Fitting a helical minibinder to PET54

How can a helix cover an exposed patch of aromatic and aliphatic side chains while satisfying the charges around it? That is the problem posed by this site on PET54, a protein of Saccharomyces cerevisiae. All structures and outcomes here come from computation, with nothing measured in a laboratory.

The target: MKASSKAIKLVLDHLKSTGRVLGSVESGNSATISEKTASVNKQQQLQEKKPSVLQYRSYNPYLVKEDFLSILPENLYKKRGQFTNELDFQLMKVRDPKYFQFKDQYYLFFNDYNSLTEYIKLTKHSRINKIRVKMTPLAQPLPTLLTKLQRYSKNLYNAFRSSEQYFEGLNEKVDVSGEFTTNQLRSILDSVEEIENKSVLVWNIPTKLRSHDILNYFWFYNIRSSFKIYWDDEMKRNLRFISFENSHDAYRFKRNYHGLLAKELLTLSEKGDAADYSLEMDDSKILIEHLSE

The starting binder, 102 residues long: SDEVRYLLERARFLLFYAQWLIHFAEYLADQGDYETAIELFNEALEILEKALDLLDQARKKAEELGDPSLAEKIRDLMKEAREKLEEAEELIQRAEQMLKEK

The predicted pose of the binder on its target:
């Protein structure tokens, strides 16, 4: 890793820090939501609690909780997890509710607003990967946040169950029940985490392989469901959701198959068939994203 | 309307795929695997060019249907995607240059 590799990384990090371009096709970017939500929220504030949530915008999809803990002052971070526990938060990678794709932002969920403000104060001048952090309290009121997260949670839960549930549920209304509480928020986050730990997104499994073929070929992995979320016949690209009965098999699947050429998978699955001249093999790699990573 | 929605949904999907390719290529370049990174950046460019073509078709259709507000929103998306494509081309050139200097 010489100076030239570092220069590439700096340019890529700049693109990441400015590049809401690729994620802005769908409504629901925080900037757009914030403007319209702020207008509505002024009239609803009497009925709602302010959520203790920080938003961090980043193109880097590989940030983990430790990245956000390590920017706290060393004496607080290293002083027995006691201070870490007092400033503890739950990290969520924000994803599109339809394709489950990263939306270039993270939410940090704190137990109370005092903890949130203390975290901002302590990290005000810190950097993650040489980029100055800008932690912004989420402006959305709790009911709006809960509705958004419940939409995501419902779609993810339906995908975990079956393709039929996922596709039927895409346009259904989501009702957040009863009171708008931080306990509901925690319940949603815990449910999402449980499913994400057992799920992967897979690009470019050959479209010829149906769900039956996937289950038969990968019988060693205790696959719960597998289906194509979307496919583009012209570009010969697809996105598949695969869920497992346990998180170990999800991690093991990614470890064993991430980066494999798609044509190599077909070779492994077929035996001596003279068959299918309509198969023109794409040189695409099978690319796997574990939802909790 | 339905045609415009279909074109926008395809473009949205391809933009997500290109973004994923760029993120992975950036990771590989950071690890020193410039050859694979360049391959993935080039695929991302191909995908971005197709997404722009779909957006342009959607923009033209929105104008034909008399929805200039939608056409303008699509133009804004195209501008953002085009800027990203140009930046990715610069990254490819720099990565190729760094590979040659090894």

The binder lays its first helix across target strands bearing Trp203, Tyr230 and Leu287, and reaches loops bearing Asp96, Lys98 and Glu234. Each step makes replacements in the best binder so far, called the reference.

1. Is binding impaired by Arg12Tyr with His23Arg? Binder Arg12 pairs with target Asp96 and lies near Lys98 and Tyr99, while binder His23 touches target Pro61 and the Tyr59 backbone. No, predicted binding is preserved, and the reference stays. In a shifted pose, the tyrosine meets target Ile8, Leu12 and Tyr99, and the new arginine pairs with target Asp104. These gains may simply offset the lost salt bridge and backbone hydrogen bonds.

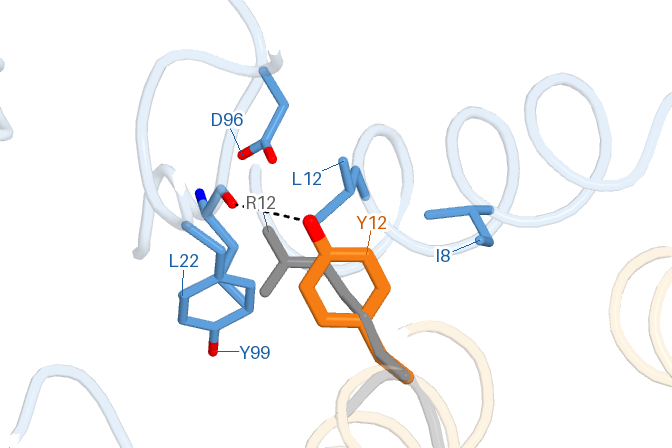
Arg12Tyr near target Ile8, Leu12, Asp96 and Tyr99, with the old binder overlaid on the new pose, the old side chain gray, the new orange and target residues blue. Throughout, dashed lines are the polar contacts of just the one model drawn; the text counts only contacts that most of the models share.

2. Would Tyr17Phe with His23Arg make the binder better? Position 23 starts as before; binder Tyr17 rests on target Trp203 and Arg237 and hydrogen-bonds to Asn204. No, the prediction is worse. Phenylalanine keeps the packing but cannot make the hydrogen bond. Since His23Arg is tolerated in step 1, the missing hydroxyl is the likelier cause.

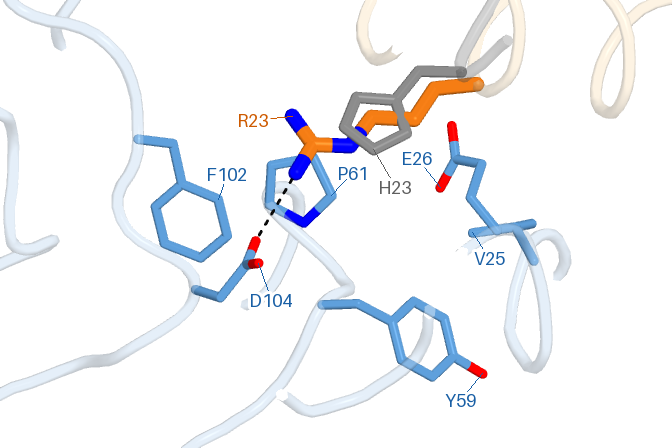
His23Arg near target Tyr59, Pro61 and Asp104, with the old binder overlaid on the new pose.

3. After Leu14Ile, His23Arg and Lys50Arg, how well does this binder bind? Its Leu14 and Lys50 touch target Met235, and the lysine pairs with target Glu234. Probably about as well as before, so none is kept. Binder Arg50 preserves the salt bridge, and although Ile14 only grazes the methionine, binder Ile47 now meets it, perhaps compensating.

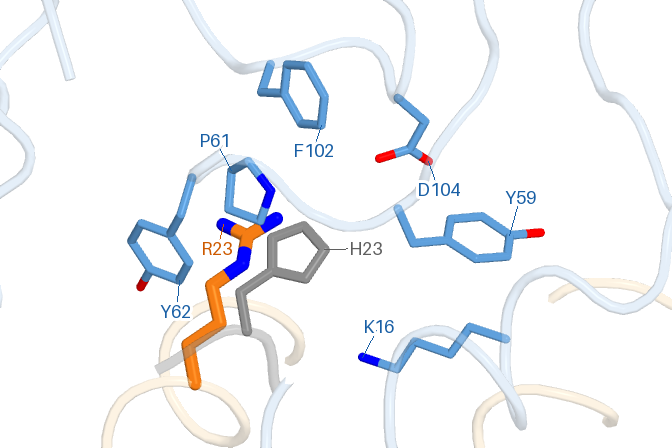
His23Arg near target Tyr59, Pro61, Tyr62 and Asp104.

4. Could you say whether Tyr27Glu with Glu87Phe is a favourable change? Binder Tyr27 leans on target Tyr62, while Glu87, on the binder's third helix, has no lasting partner. Yes, it is predicted to be favourable, and this becomes the reference. The pose shifts: binder Phe87 reaches target Tyr59, binder Phe24 gains target Gly259, and the new glutamate only brushes the surface. Added aromatic packing may help, but neither replacement is tested alone.

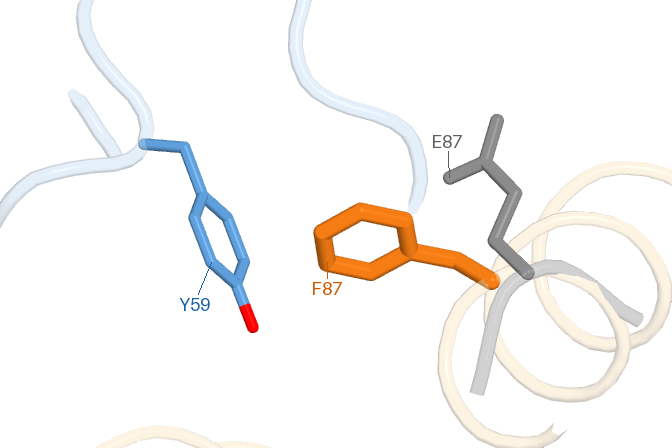
Glu87Phe beside target Tyr59, with the old binder overlaid on the new pose.

5. Is the variant with Glu9Met, Arg12Tyr and Ile22Leu worse at binding than the reference? Binder Glu9 pairs with target Lys98 and hydrogen-bonds to Tyr99; the arginine pairs with target Asp96, and the isoleucine skims target Tyr59. Yes, it is modelled as worse. The three new side chains find target Val25, Leu12 and Met1 respectively, but two salt bridges vanish and binder Phe13 loses part of its seat. Nonpolar contact seems a poor substitute here, though the blame cannot be divided.

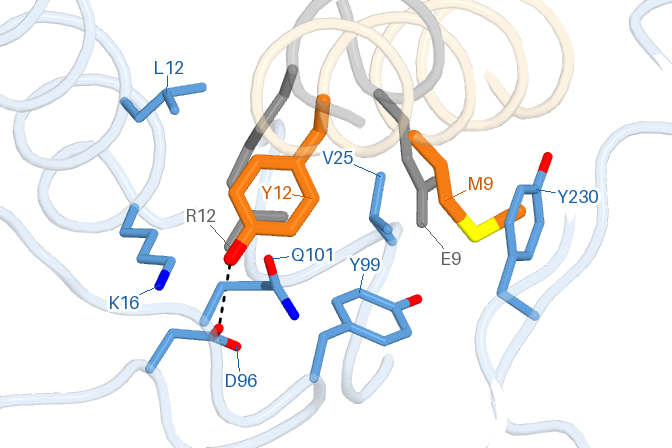
Arg12Tyr and Glu9Met among target Leu12, Val25, Asp96, Tyr99 and Tyr230.

6. Is binding impaired by Tyr6Arg, His23Arg and Met98Lys? Of these binder residues, only His23 steadily touches the target, at Tyr59 and Pro61. No, predicted binding is slightly enhanced, and all three enter the reference. Binder Arg23 pairs with target Asp104 and hydrogen-bonds to the Tyr59 backbone, while the other two remain unpartnered. That pairing may help, although earlier combinations containing His23Arg bring no gain.

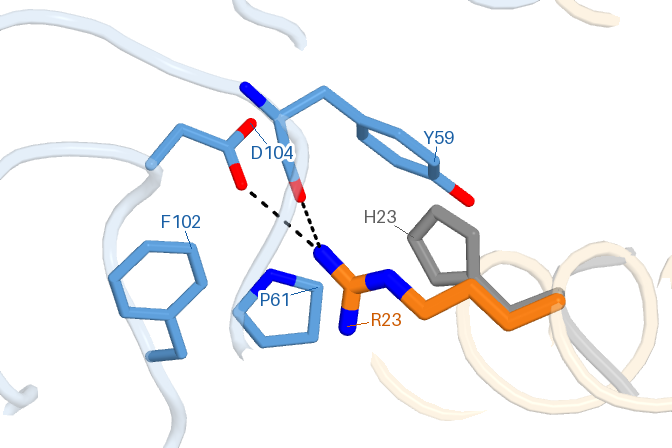
His23Arg near target Tyr59, Pro61, Phe102 and Asp104, with the old binder overlaid on the new pose.

7. Would Lys84Arg make the binder better? This third-helix lysine only just reaches target Tyr59. Probably not; it looks worse, though the prediction is uncertain, and it is set aside. The arginine meets target Leu22 and Tyr59 and pairs with Asp104, but also approaches target Lys16, whose like charge may outweigh those gains.

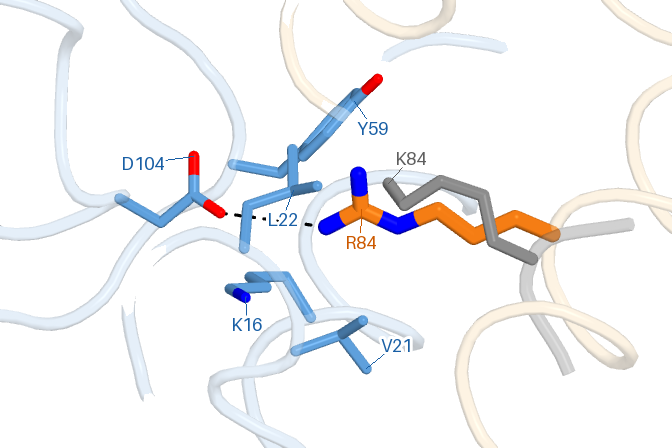
Lys84Arg among target Lys16, Leu22, Tyr59 and Asp104.

8. After Phe16Tyr and Leu91Arg, how well does the binder bind? Its Phe16 lies against target Tyr99, Gln101 and Trp203; its Leu91 has no steady contact. Probably about as well as before, and the reference stands. The tyrosine hydrogen-bonds to target Glu289 and the Phe102 backbone, and the arginine to target Tyr59. Binder Glu9 and Trp20 each lose a hydrogen bond, however, suggesting an even exchange.

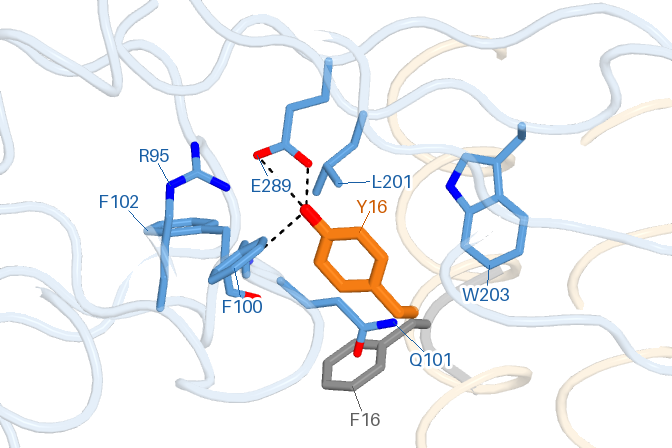
Phe16Tyr among target Gln101, Phe102, Trp203 and Glu289.

9. May I ask whether Trp20Thr is favourable for binding? Binder Trp20 sits against target Trp203 and hydrogen-bonds to Gln101 and Glu289. Yes, the computed effect is favourable, and it gives a new reference. Threonine hydrogen-bonds to target Trp203 and nestles against it and Leu287, while binder Phe16 regains target Asp96. A smaller side chain plausibly lets the helix settle more comfortably on the strands.

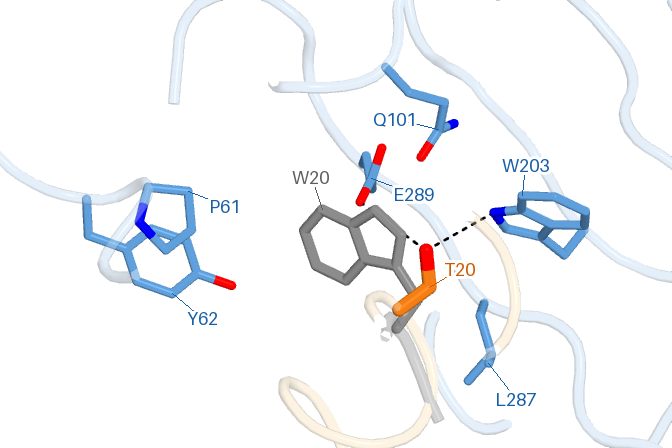
Trp20Thr among target Gln101, Trp203, Leu287 and Glu289.

10. Is the Arg12His variant worse at binding than the reference? Binder Arg12 pairs with target Asp96 and touches Tyr99. No, they are predicted to be comparable, and arginine stays. Histidine makes no lasting contact, and binder Glu9 loses its hydrogen bond to target Tyr99. The salt bridge apparently adds little, perhaps because water competes for both charges.

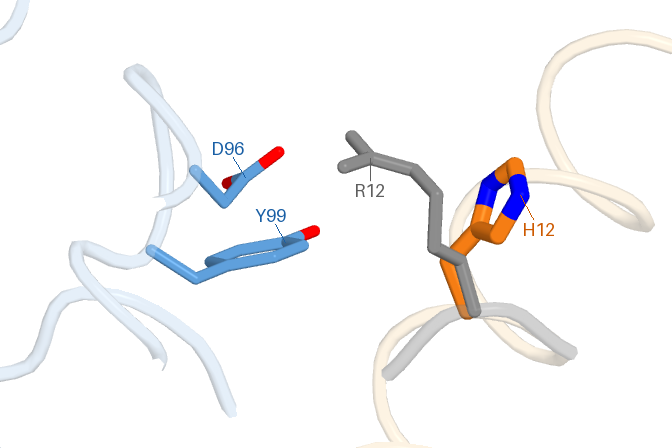
Arg12His near target Asp96 and Tyr99.

11. Is binding impaired by Lys84Arg now that the binder's lysine pairs with target Asp104? No, it is expected to be preserved, and the reference is unchanged. Arginine keeps that bridge and hydrogen-bonds to target Tyr59, while binder Phe13 and Phe16 lose some packing. The close approach to target Lys16 is absent, which may explain the difference from step 7.

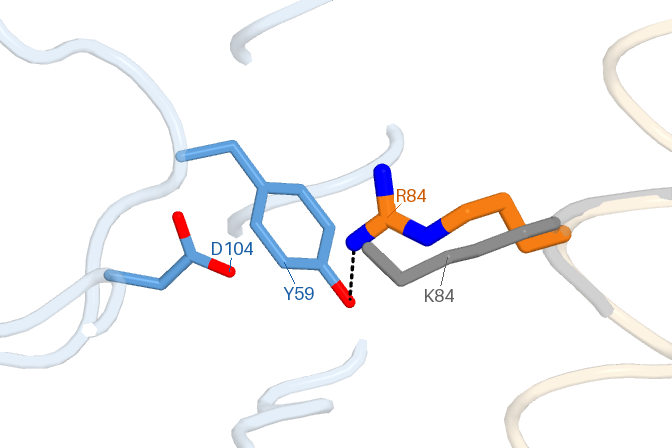
Lys84Arg near target Tyr59 and Asp104, with the old binder overlaid on the new pose.

12. Would Arg10His with Phe16His improve the binder? Its Arg10 bridges target Asp232 and Glu234, and its Phe16 covers target Asp96, Tyr99, Gln101 and Trp203. No, the modelled binding is worse. Binder His10 hydrogen-bonds to target Asp232, and binder His16 to target Glu289, but both bridges and some packing disappear. Mostly uncharged and fairly polar, histidine may replace neither residue well; either change could be responsible.

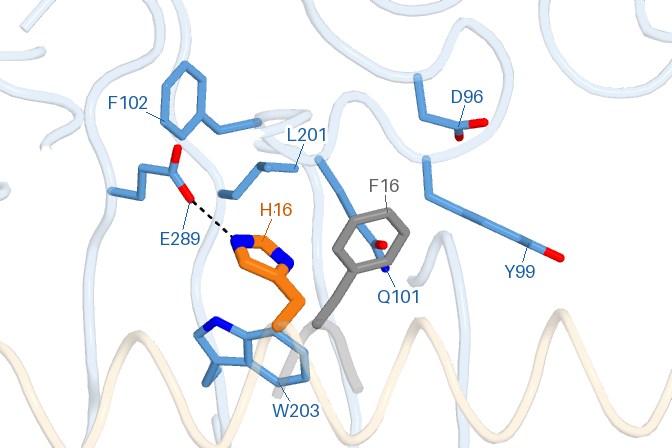
Phe16His among target Asp96, Tyr99, Gln101, Trp203 and Glu289.

13. After Phe16Tyr alone, how well does the binder bind? The phenylalanine again starts against target Asp96, Tyr99, Gln101 and Trp203. Probably much as before, so it is not adopted. Tyrosine keeps the same neighbours without the hydrogen bonds of step 8, which suggests that the ring does the work.

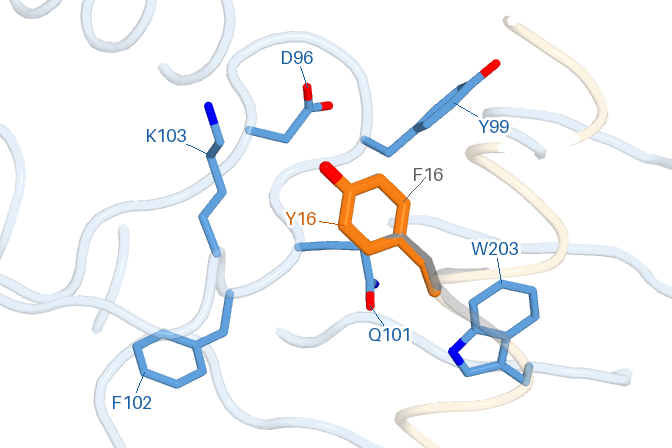
Phe16Tyr among target Asp96, Tyr99, Gln101 and Trp203.

14. Could you say whether Leu91Arg alone is favourable? Binder Leu91 has no regular partner on the target. It is predicted to be neutral, and the leucine remains. Arginine finds no steady partner either, and contacts gained elsewhere, including binder Glu80 with target Arg57, bring no evident benefit.

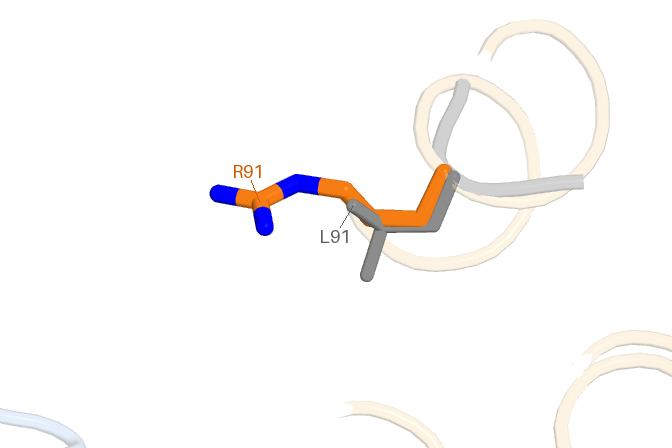
Leu91Arg, with no target residue near enough to draw.

The best design is the reference from step 9, carrying Tyr6Arg, Trp20Thr, His23Arg, Tyr27Glu, Glu87Phe and Met98Lys. It is predicted to bind far better than the start, with a confidently modelled interface.

Its sequence: SDEVRRLLERARFLLFYAQTLIRFAEELADQGDYETAIELFNEALEILEKALDLLDQARKKAEELGDPSLAEKIRDLMKEAREKLEFAEELIQRAEQKLKEK

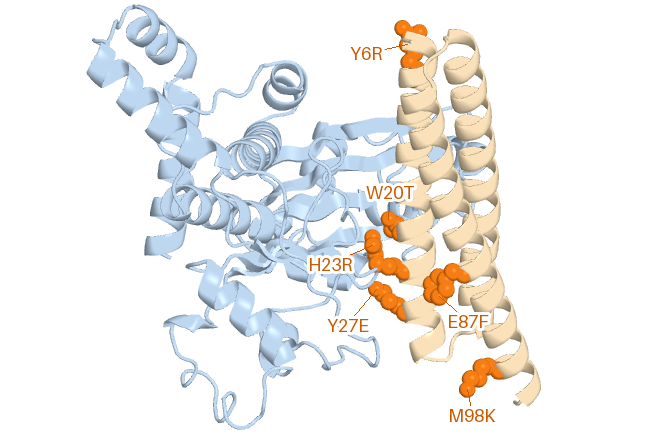
The final complex, with the target pale blue, the binder pale orange and side chains changed from the start as orange spheres.

What, then, does this target want? The predictions favour aromatic rings at binder positions 13, 16 and 17 around target Trp203, apparently with a hydroxyl at 17 for target Asn204. Binder Phe24 extends the packing to target His258 and Leu287. Between them, at position 20, they favour small, polar threonine over tryptophan, the only gain traced to a single replacement.

Around this core they favour complementary charges: binder Glu9, Arg10, Glu43, Lys50 and Lys84 face target Lys98, Asp232, Arg237, Glu234 and Asp104 respectively. Binder Glu27 and Phe87 are favoured as a pair, though only the glutamate keeps a steady final contact, with target Tyr62. Binder positions 12 and 91 look tolerant. The predictions caution against combinations that remove the charge at 9 or 10, the hydroxyl at 17 or the six-membered ring at 16, and, tentatively, against bringing a positive charge near target Lys16.